User: How does this starting antibody Fv sit on its target, a phage gp6-like head-tail connector protein?

Starting design: VH: QVQLKESGPGLVAPSQSLSITCTVSGLSISDYDFNWVRQPPGKGLEWLGMIDYAGYKQYNSTLKSRLSISKDNSKSQIFLKMNSLQTIDDARYYCVRVDQDTAGLAYWGQGTLVTVSA VL: QAVVTQESALTTSPGETVTLTCRSSTGLDGDIVFINWVQEKPDHLFTGLIGATDLRVPGVPARFSGSLIGDKAALTITGAQTEDEAIYFCALLEGRVWVFGGGTKLTVL

Target: MDEKVYFRLSYETMTADTEDFINGCLERAGRADCNDPDAEIAWARSAIELWYHLAMAGRAPEDVADRDHLRLTGMLLRAPTAEQRSWQQ

The two are predicted to dock like this:
Amino acid sequence: MDEKVYFRLSYETMTADTEDFINGCLERAGRADCNDPDAEIAWARSAIELWYHLAMAGRAPEDVADRDHLRLTGMLLRAPTAEQRSWQQ
Amino acid sequence: QVQLKESGPGLVAPSQSLSITCTVSGLSISDYDFNWVRQPPGKGLEWLGMIDYAGYKQYNSTLKSRLSISKDNSKSQIFLKMNSLQTIDDARYYCVRVDQDTAGLAYWGQGTLVTVSA
Amino acid sequence: QAVVTQESALTTSPGETVTLTCRSSTGLDGDIVFINWVQEKPDHLFTGLIGATDLRVPGVPARFSGSLIGDKAALTITGAQTEDEAIYFCALLEGRVWVFGGGTKLTVL
Repeated sequence: MDEKVYFRLSYETMTADTEDFINGCLERAGRADCNDPDAEIAWARSAIELWYHLAMAGRAPEDVADRDHLRLTGMLLRAPTAEQRSWQQ
Repeated sequence: QVQLKESGPGLVAPSQSLSITCTVSGLSISDYDFNWVRQPPGKGLEWLGMIDYAGYKQYNSTLKSRLSISKDNSKSQIFLKMNSLQTIDDARYYCVRVDQDTAGLAYWGQGTLVTVSA
Repeated sequence: QAVVTQESALTTSPGETVTLTCRSSTGLDGDIVFINWVQEKPDHLFTGLIGATDLRVPGVPARFSGSLIGDKAALTITGAQTEDEAIYFCALLEGRVWVFGGGTKLTVL
């Protein structure tokens, strides 16, 4: 019988760390010298979805996780990046 | 030019299953999110579910036990399957592509009419 | 579960500013609410206008704007045109599930 490895990570800590990762992506995407702003946005988006799957696997309250998912997605959609602002023109 | 086209059976007997295919041309579906929406005759819109670029799915909670959404990136096709149809499932069924910069329900196919009749 | 309410019909004239509203029975929290606006023209021609409450979909004319006004979501058409005669649906993202309003028939006379 294999022994499972368990660890403890609060929902709040996991969410804060994910948000820090997203903010890093958005900061880099907004720099004039960014090589690939679209990749940074894609990485941030994938981090949000992975975070949501982990929150559900950890049995976070669905309403709490859903609110944070919308908040994090809104950060991504409203981030001022050179490419996204250019698209709006 | 990007196009979404739904094709389905037209008529379905009660208690049978519905399968609808959304065929997408002009882009790689592996990069985009898709939703299914239906409109019963003379009524408003009802969201059925979604499949994202990575294959994650979410369904309307009241219909979840009867729905399955899948895709085949190599064929540029998104699939909707619904089990145990009844006359309340009469509707025009739409495939919708999300605009990733706005999260808008932006680009709709023409829809396919499904009628449930004995 | 949320009930999303829209005006059933509105009439405007070319050149006028008209505002369509969308209200949720559970309230709208602007910090965590996504509202979509979708236009239906004959025959079953649907196009998205606004995503994430106020972000205009590419190619949508600048006269269309989305906002929150008080406890309602709003679609404003600044300088309505005759081709804007259509049915307009709002959709509220509640949790991970979209809920549509009943639609507003806009007549432009």

Model: All structures and binding effects here are computed, not measured. Numbering is sequential along each chain; binder residues are marked heavy or light, and unmarked residues are the target's.

The Fv lies against helices. Light F34, L55 and L93 cover the patch around L70 and L77, while heavy Y56 meets H53. Salt bridges join heavy D33 to R45, light D54 to R78 and light R96 to E49.

User: What do light A52W, L93Y and R96M do?

Model: Originally, light A52's backbone hydrogen-bonds to R78, light L93 meets L70, and light R96 contacts E49, Y52 and H69. The mutant is a poorer predicted binder. It has no reliable pose to explain why.

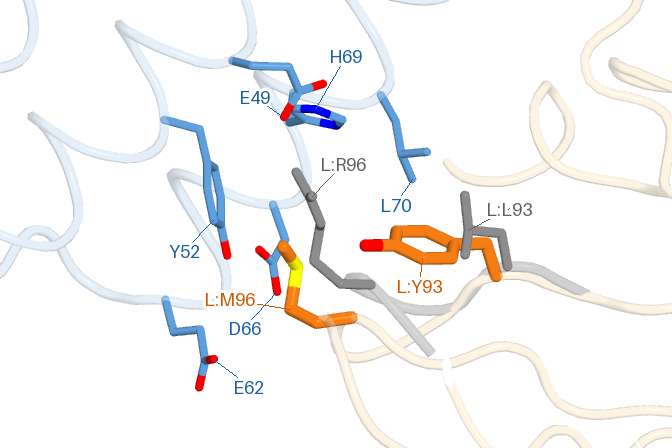
Light R96M and L93Y overlaid on the earlier pose near E49, Y52 and L70, with old side chains gray, new ones orange and target residues blue. These views use one predicted model apiece and draw its polar contacts as dashes; some don't hold up in repeat predictions, and the text doesn't count them.

User: And light L93Y alone?

Model: Replacing this leucine against L70 is predicted to impair binding. The pose is uncertain, but tyrosine may be too bulky here.

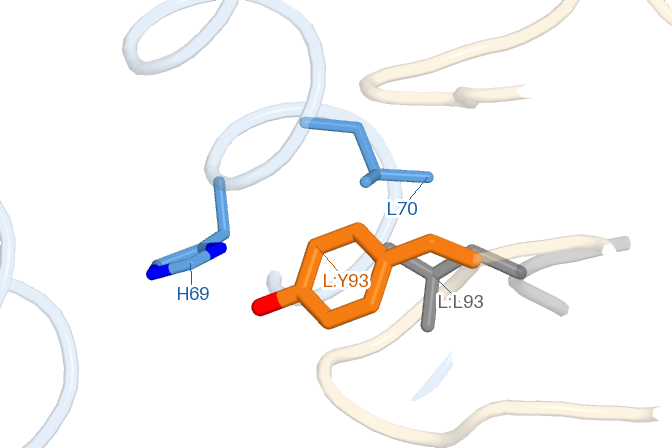
Light L93Y overlaid on the earlier pose near H69 and L70.

User: What about heavy A54R and Q58K with light G30P?

Model: None of the original residues makes steady contact. Together the mutations are predicted to improve binding greatly, giving a new running best. Heavy R54 forms a salt bridge with E49, and heavy K58 with E62 and D66, while light P30 stays clear and heavy D33 loses R45. Matching the target's acidic residues probably helps, though no mutation is isolated.

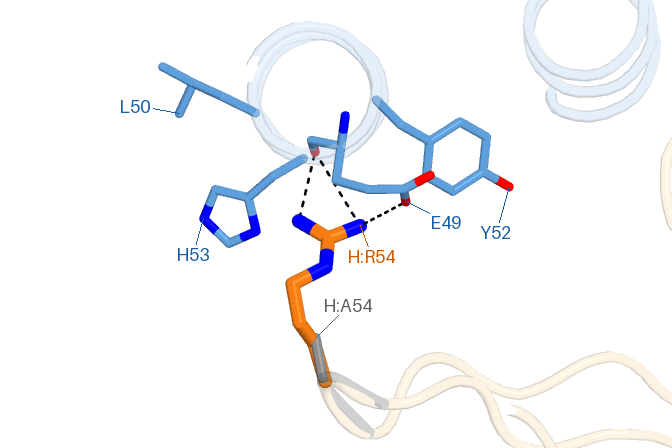
Heavy A54R near E49 and H53, with the old binder overlaid on the new pose.

User: And heavy Y53L with light I32R and V33N?

Model: Heavy Y53 rests on E49, light I32 on R67, and light V33 grazes L70. This better predicted binder becomes the running best. Heavy L53 keeps the E49 contact, and a new salt bridge from heavy D101 to R45 may outweigh placing light R32 near the similarly charged R67.

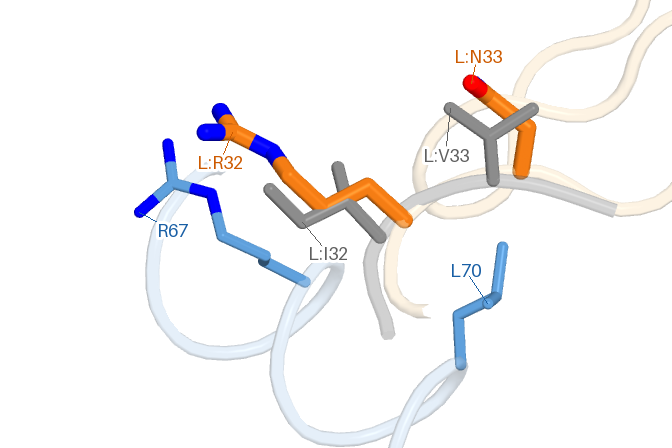
Light I32R and V33N beside R67 and L70.

User: How about heavy D101Y and A103G with light L93I?

Model: Heavy D101 pairs with R45, heavy A103 brushes L77, and light L93 meets L70. Predicted binding is about unchanged, so the running best stays. Light I93 retains L70, and heavy Y101 reaches Q84 and W87, perhaps offsetting the lost salt bridge.

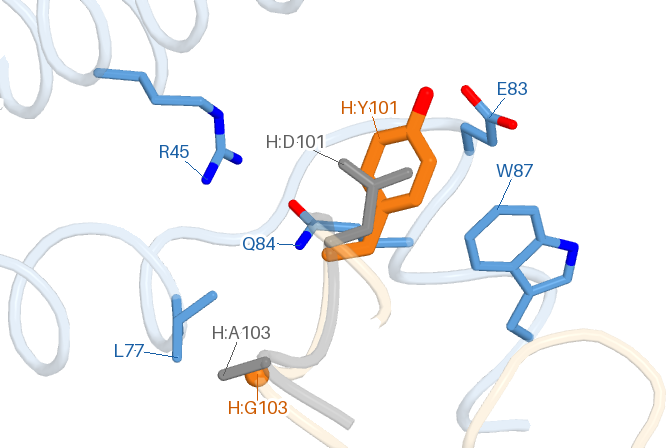
Heavy D101Y and A103G with R45, L77, Q84 and W87.

User: What of light D54S, L55G and G95Y?

Model: Light D54 pairs with R78, light L55 covers L77, and light G95 skims D66, R67 and L70. The mutations are predicted to diminish binding sharply. No dependable pose emerges; lost packing or crowding by tyrosine could be responsible.

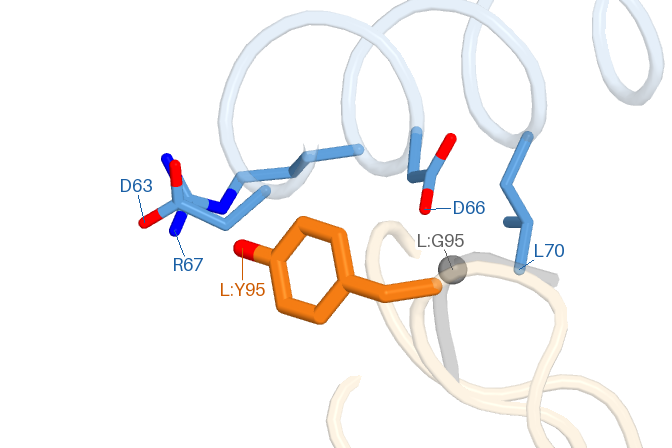
Light G95Y overlaid on the earlier pose near D66, R67 and L70.

User: And heavy L53I and Y56G with light R96I?

Model: Heavy L53 touches E49; heavy Y56 lies against Y52, H53 and M56; light R96 spans Y52, D66 and H69. This is a far poorer predicted binder. Both heavy positions disengage and light I96 keeps only D66, suggesting that packing around Y52 matters.

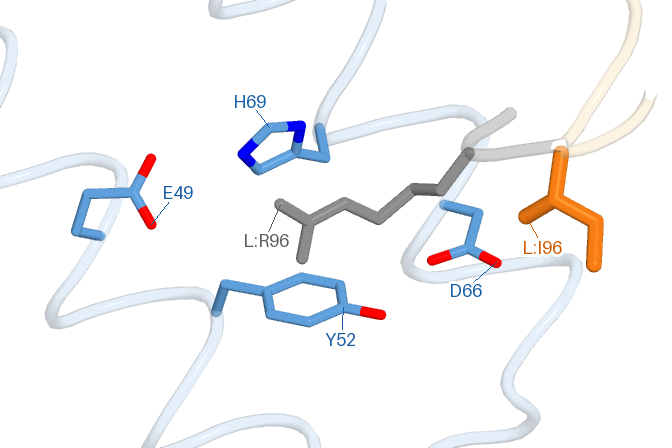
Light R96I with Y52, D66 and H69.

User: What about heavy R54A with light N33S and D54S?

Model: In the running best, heavy R54 only grazes H53, light N33 brushes L70, and light D54 pairs with R78. Predicted binding holds level, and the mutations are not kept. Heavy A54 and light S54 make no steady contact, so the R78 salt bridge appears dispensable.

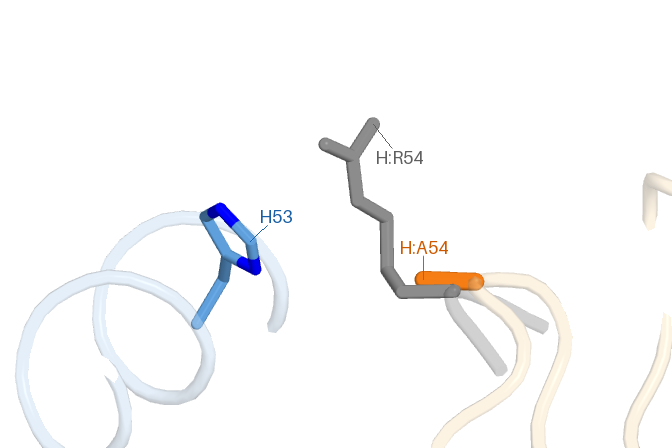
Heavy R54A beside H53.

User: And heavy Q100L?

Model: The glutamine rests against R45. Predicted binding stays similar, leaving the running best in place. Leucine also meets R45 and hydrogen-bonds to it through the backbone, so the side-chain amide seems unnecessary.

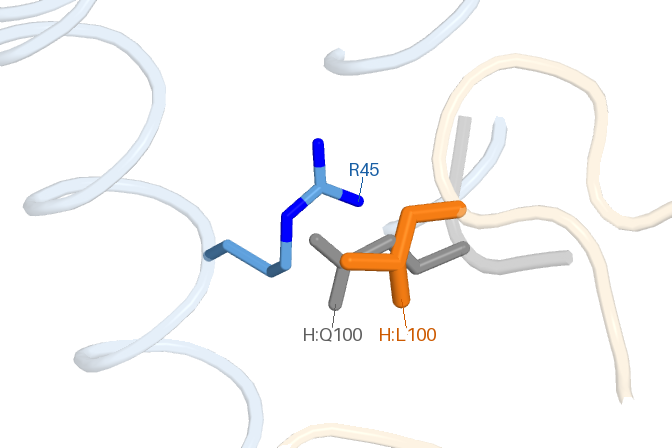
Heavy Q100L beside R45.

User: How do heavy L53W and Y56T fare with light F34L?

Model: Heavy L53 meets E49, heavy Y56 covers Y52, H53 and M56, and light F34 spans L70, T73, G74 and L77. The combination is predicted to impair binding. Heavy W53 retains E49, but heavy T56 only brushes Y52 and light L34 keeps just L70. The smaller side chains probably cover too little surface.

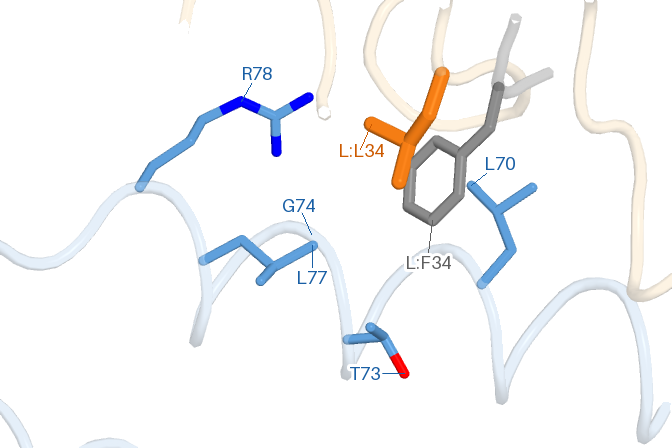
Light F34L with L70, T73, G74 and L77.

User: And heavy Q100E with light R32G and N33V?

Model: The current residues sit by R45, R67 and L70, respectively. The mutant is a comparable predicted binder and is not carried forward. Heavy E100 keeps R45, while light G32 and V33 graze L70. Relieving the like-charge pairing with R67 brings no evident gain in this combination.

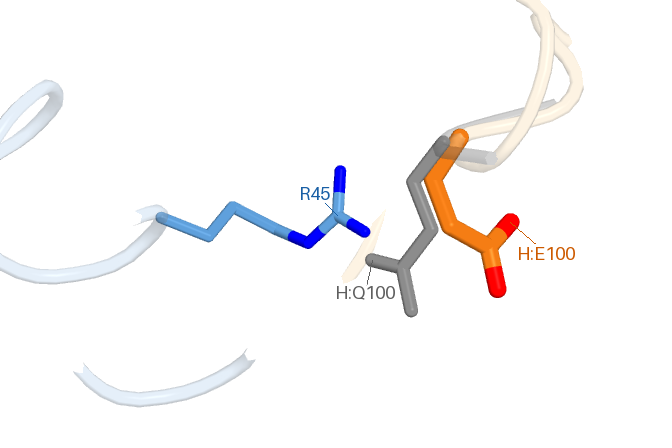
Heavy Q100E beside R45.

User: What about heavy Y56I with light D31E and F34Y?

Model: Heavy Y56 hydrogen-bonds to H53 besides its packing, light D31 skims L70 and R71, and light F34 covers the patch from L70 to L77. These mutations are predicted to diminish binding. Heavy I56 keeps only Y52, light E31 grazes L70, and light Y34 trades T73 packing for a hydrogen bond to G74's backbone. Losing the heavy-chain ring is a plausible cause.

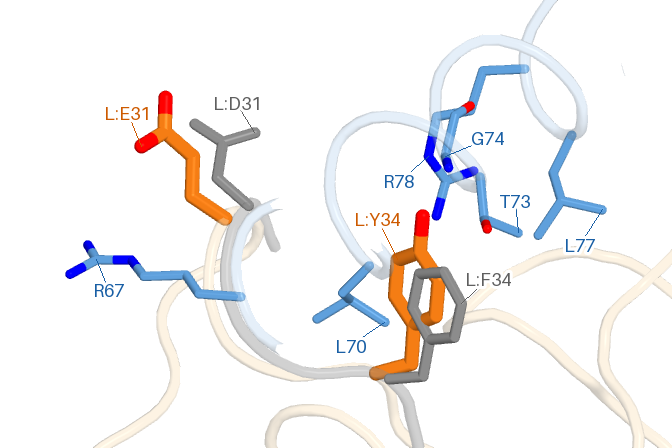
Light F34Y and D31E near L70, G74 and L77.

User: And heavy D101F with light L55K and R96I?

Model: Heavy D101 pairs with R45, light L55 covers L77, and light R96 meets Y52, D66 and H69. A much poorer predicted binder results. Its pose is unresolved, but losing those contacts and putting a charge beside nonpolar L77 could all contribute.

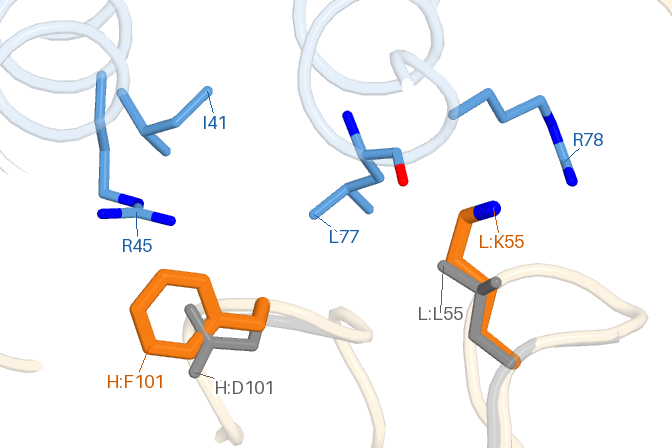
Light L55K and heavy D101F overlaid on the earlier pose near R45, L77 and R78.

User: How about heavy R54Y and A103L with light R96Y?

Model: Heavy R54 and A103 lightly touch H53 and L77, respectively, while light R96 spans Y52, D66 and H69. The set is predicted to impair binding. Heavy Y54 hydrogen-bonds to E49, heavy L103 covers T73 and L77, and light Y96 hydrogen-bonds to H69 but leaves Y52. Salt bridges lost at E62 and R45 may outweigh the new contacts.

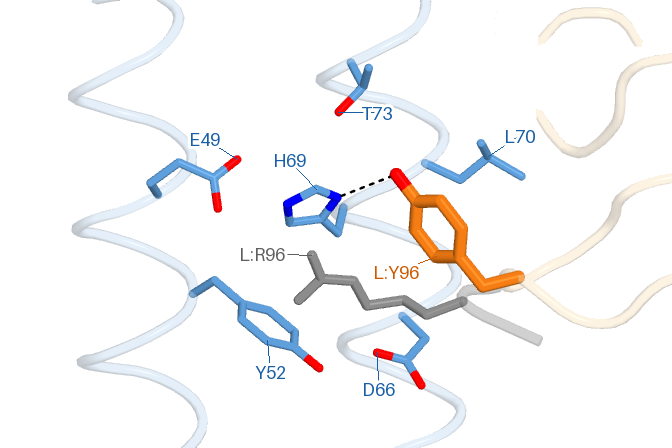
Light R96Y among Y52, D66, H69 and L70.

User: And light R96N alone?

Model: The arginine lies along Y52, D66 and H69. Replacing it is predicted to diminish binding greatly. Asparagine only skims Y52 and D66, and heavy L53 loses E49. Arginine's reach, and perhaps its charge, seems important.

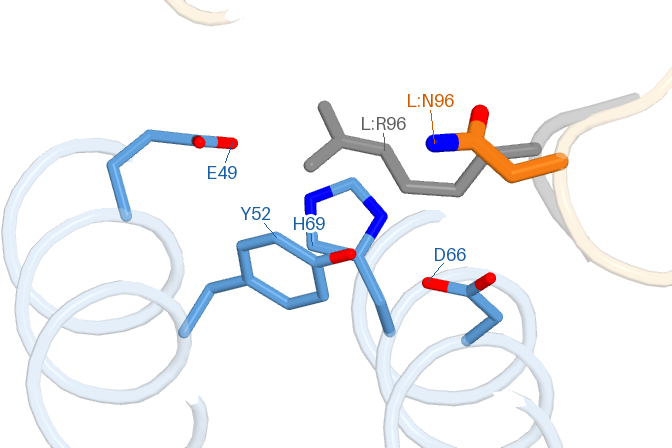
Light R96N with E49, Y52, D66 and H69.

User: What of heavy T102R with light F34L and L93T?

Model: Heavy T102 brushes L77, light F34 spans the patch from L70 to L77, and light L93 meets L70. The mutant is a far poorer predicted binder. Heavy R102 still grazes L77, light L34 keeps only L70, and light T93 scarcely reaches it. Thinner hydrophobic packing is the likely cost.

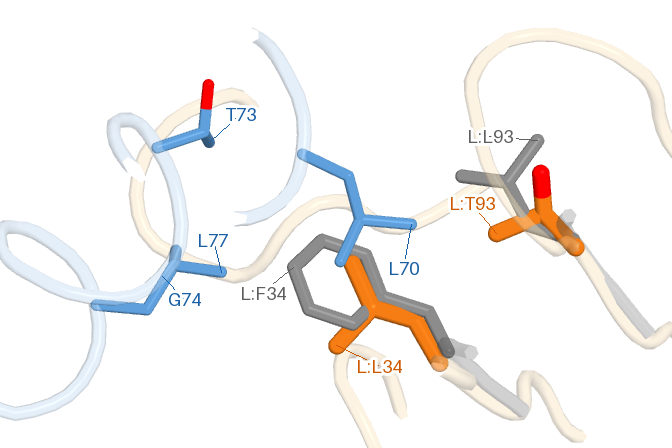
Light F34L and L93T facing L70, T73, G74 and L77.

User: And light W98R?

Model: The tryptophan has no steady target contact. The mutation is predicted to boost binding and joins the running best. Arginine makes no steady contact either, so the contacts do not explain the gain.

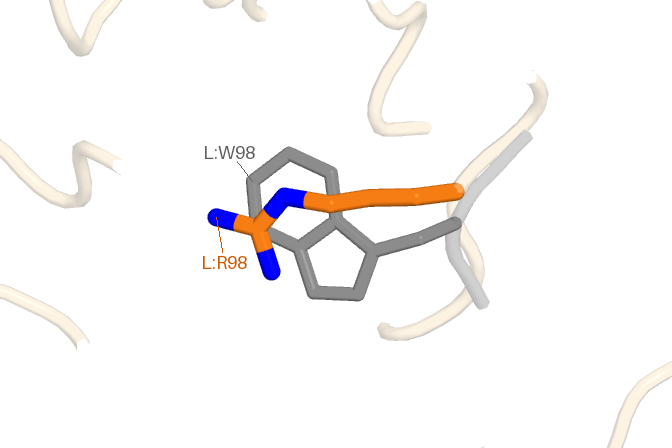
Light W98R, with no target residue close enough to draw.

User: Which design comes out best overall?

Model: It carries heavy Y53L, A54R and Q58K with light G30P, I32R, V33N and W98R. It is a far better predicted binder than the start, with a confidently modelled interface.

Final design: VH: QVQLKESGPGLVAPSQSLSITCTVSGLSISDYDFNWVRQPPGKGLEWLGMIDLRGYKKYNSTLKSRLSISKDNSKSQIFLKMNSLQTIDDARYYCVRVDQDTAGLAYWGQGTLVTVSA VL: QAVVTQESALTTSPGETVTLTCRSSTGLDPDRNFINWVQEKPDHLFTGLIGATDLRVPGVPARFSGSLIGDKAALTITGAQTEDEAIYFCALLEGRVRVFGGGTKLTVL

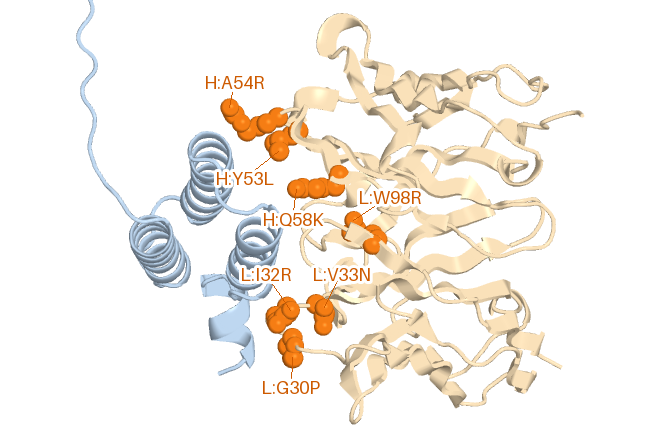
The final complex, with the target pale blue, the binder pale orange and side chains differing from the start as orange spheres.

User: What does this target want from a binder?

Model: The predictions favor broad packing on its helices, flanked by complementary charges. Single mutations support a long arginine at light 96, against Y52, D66 and H69, and leucine over tyrosine at light 93, against L70. They also favor arginine at light 98, for unclear reasons.

Combined mutations suggest, less firmly, tyrosine at heavy 56 against Y52, H53 and M56, phenylalanine at light 34 across L70 to L77, leucine at light 55 on L77, and lysine at heavy 58 near E62 and D66. Heavy 100 and light 54 appear tolerant. The predictions argue against shortening light R96, shrinking the two aromatic side chains, or putting polar residues against L70 and L77.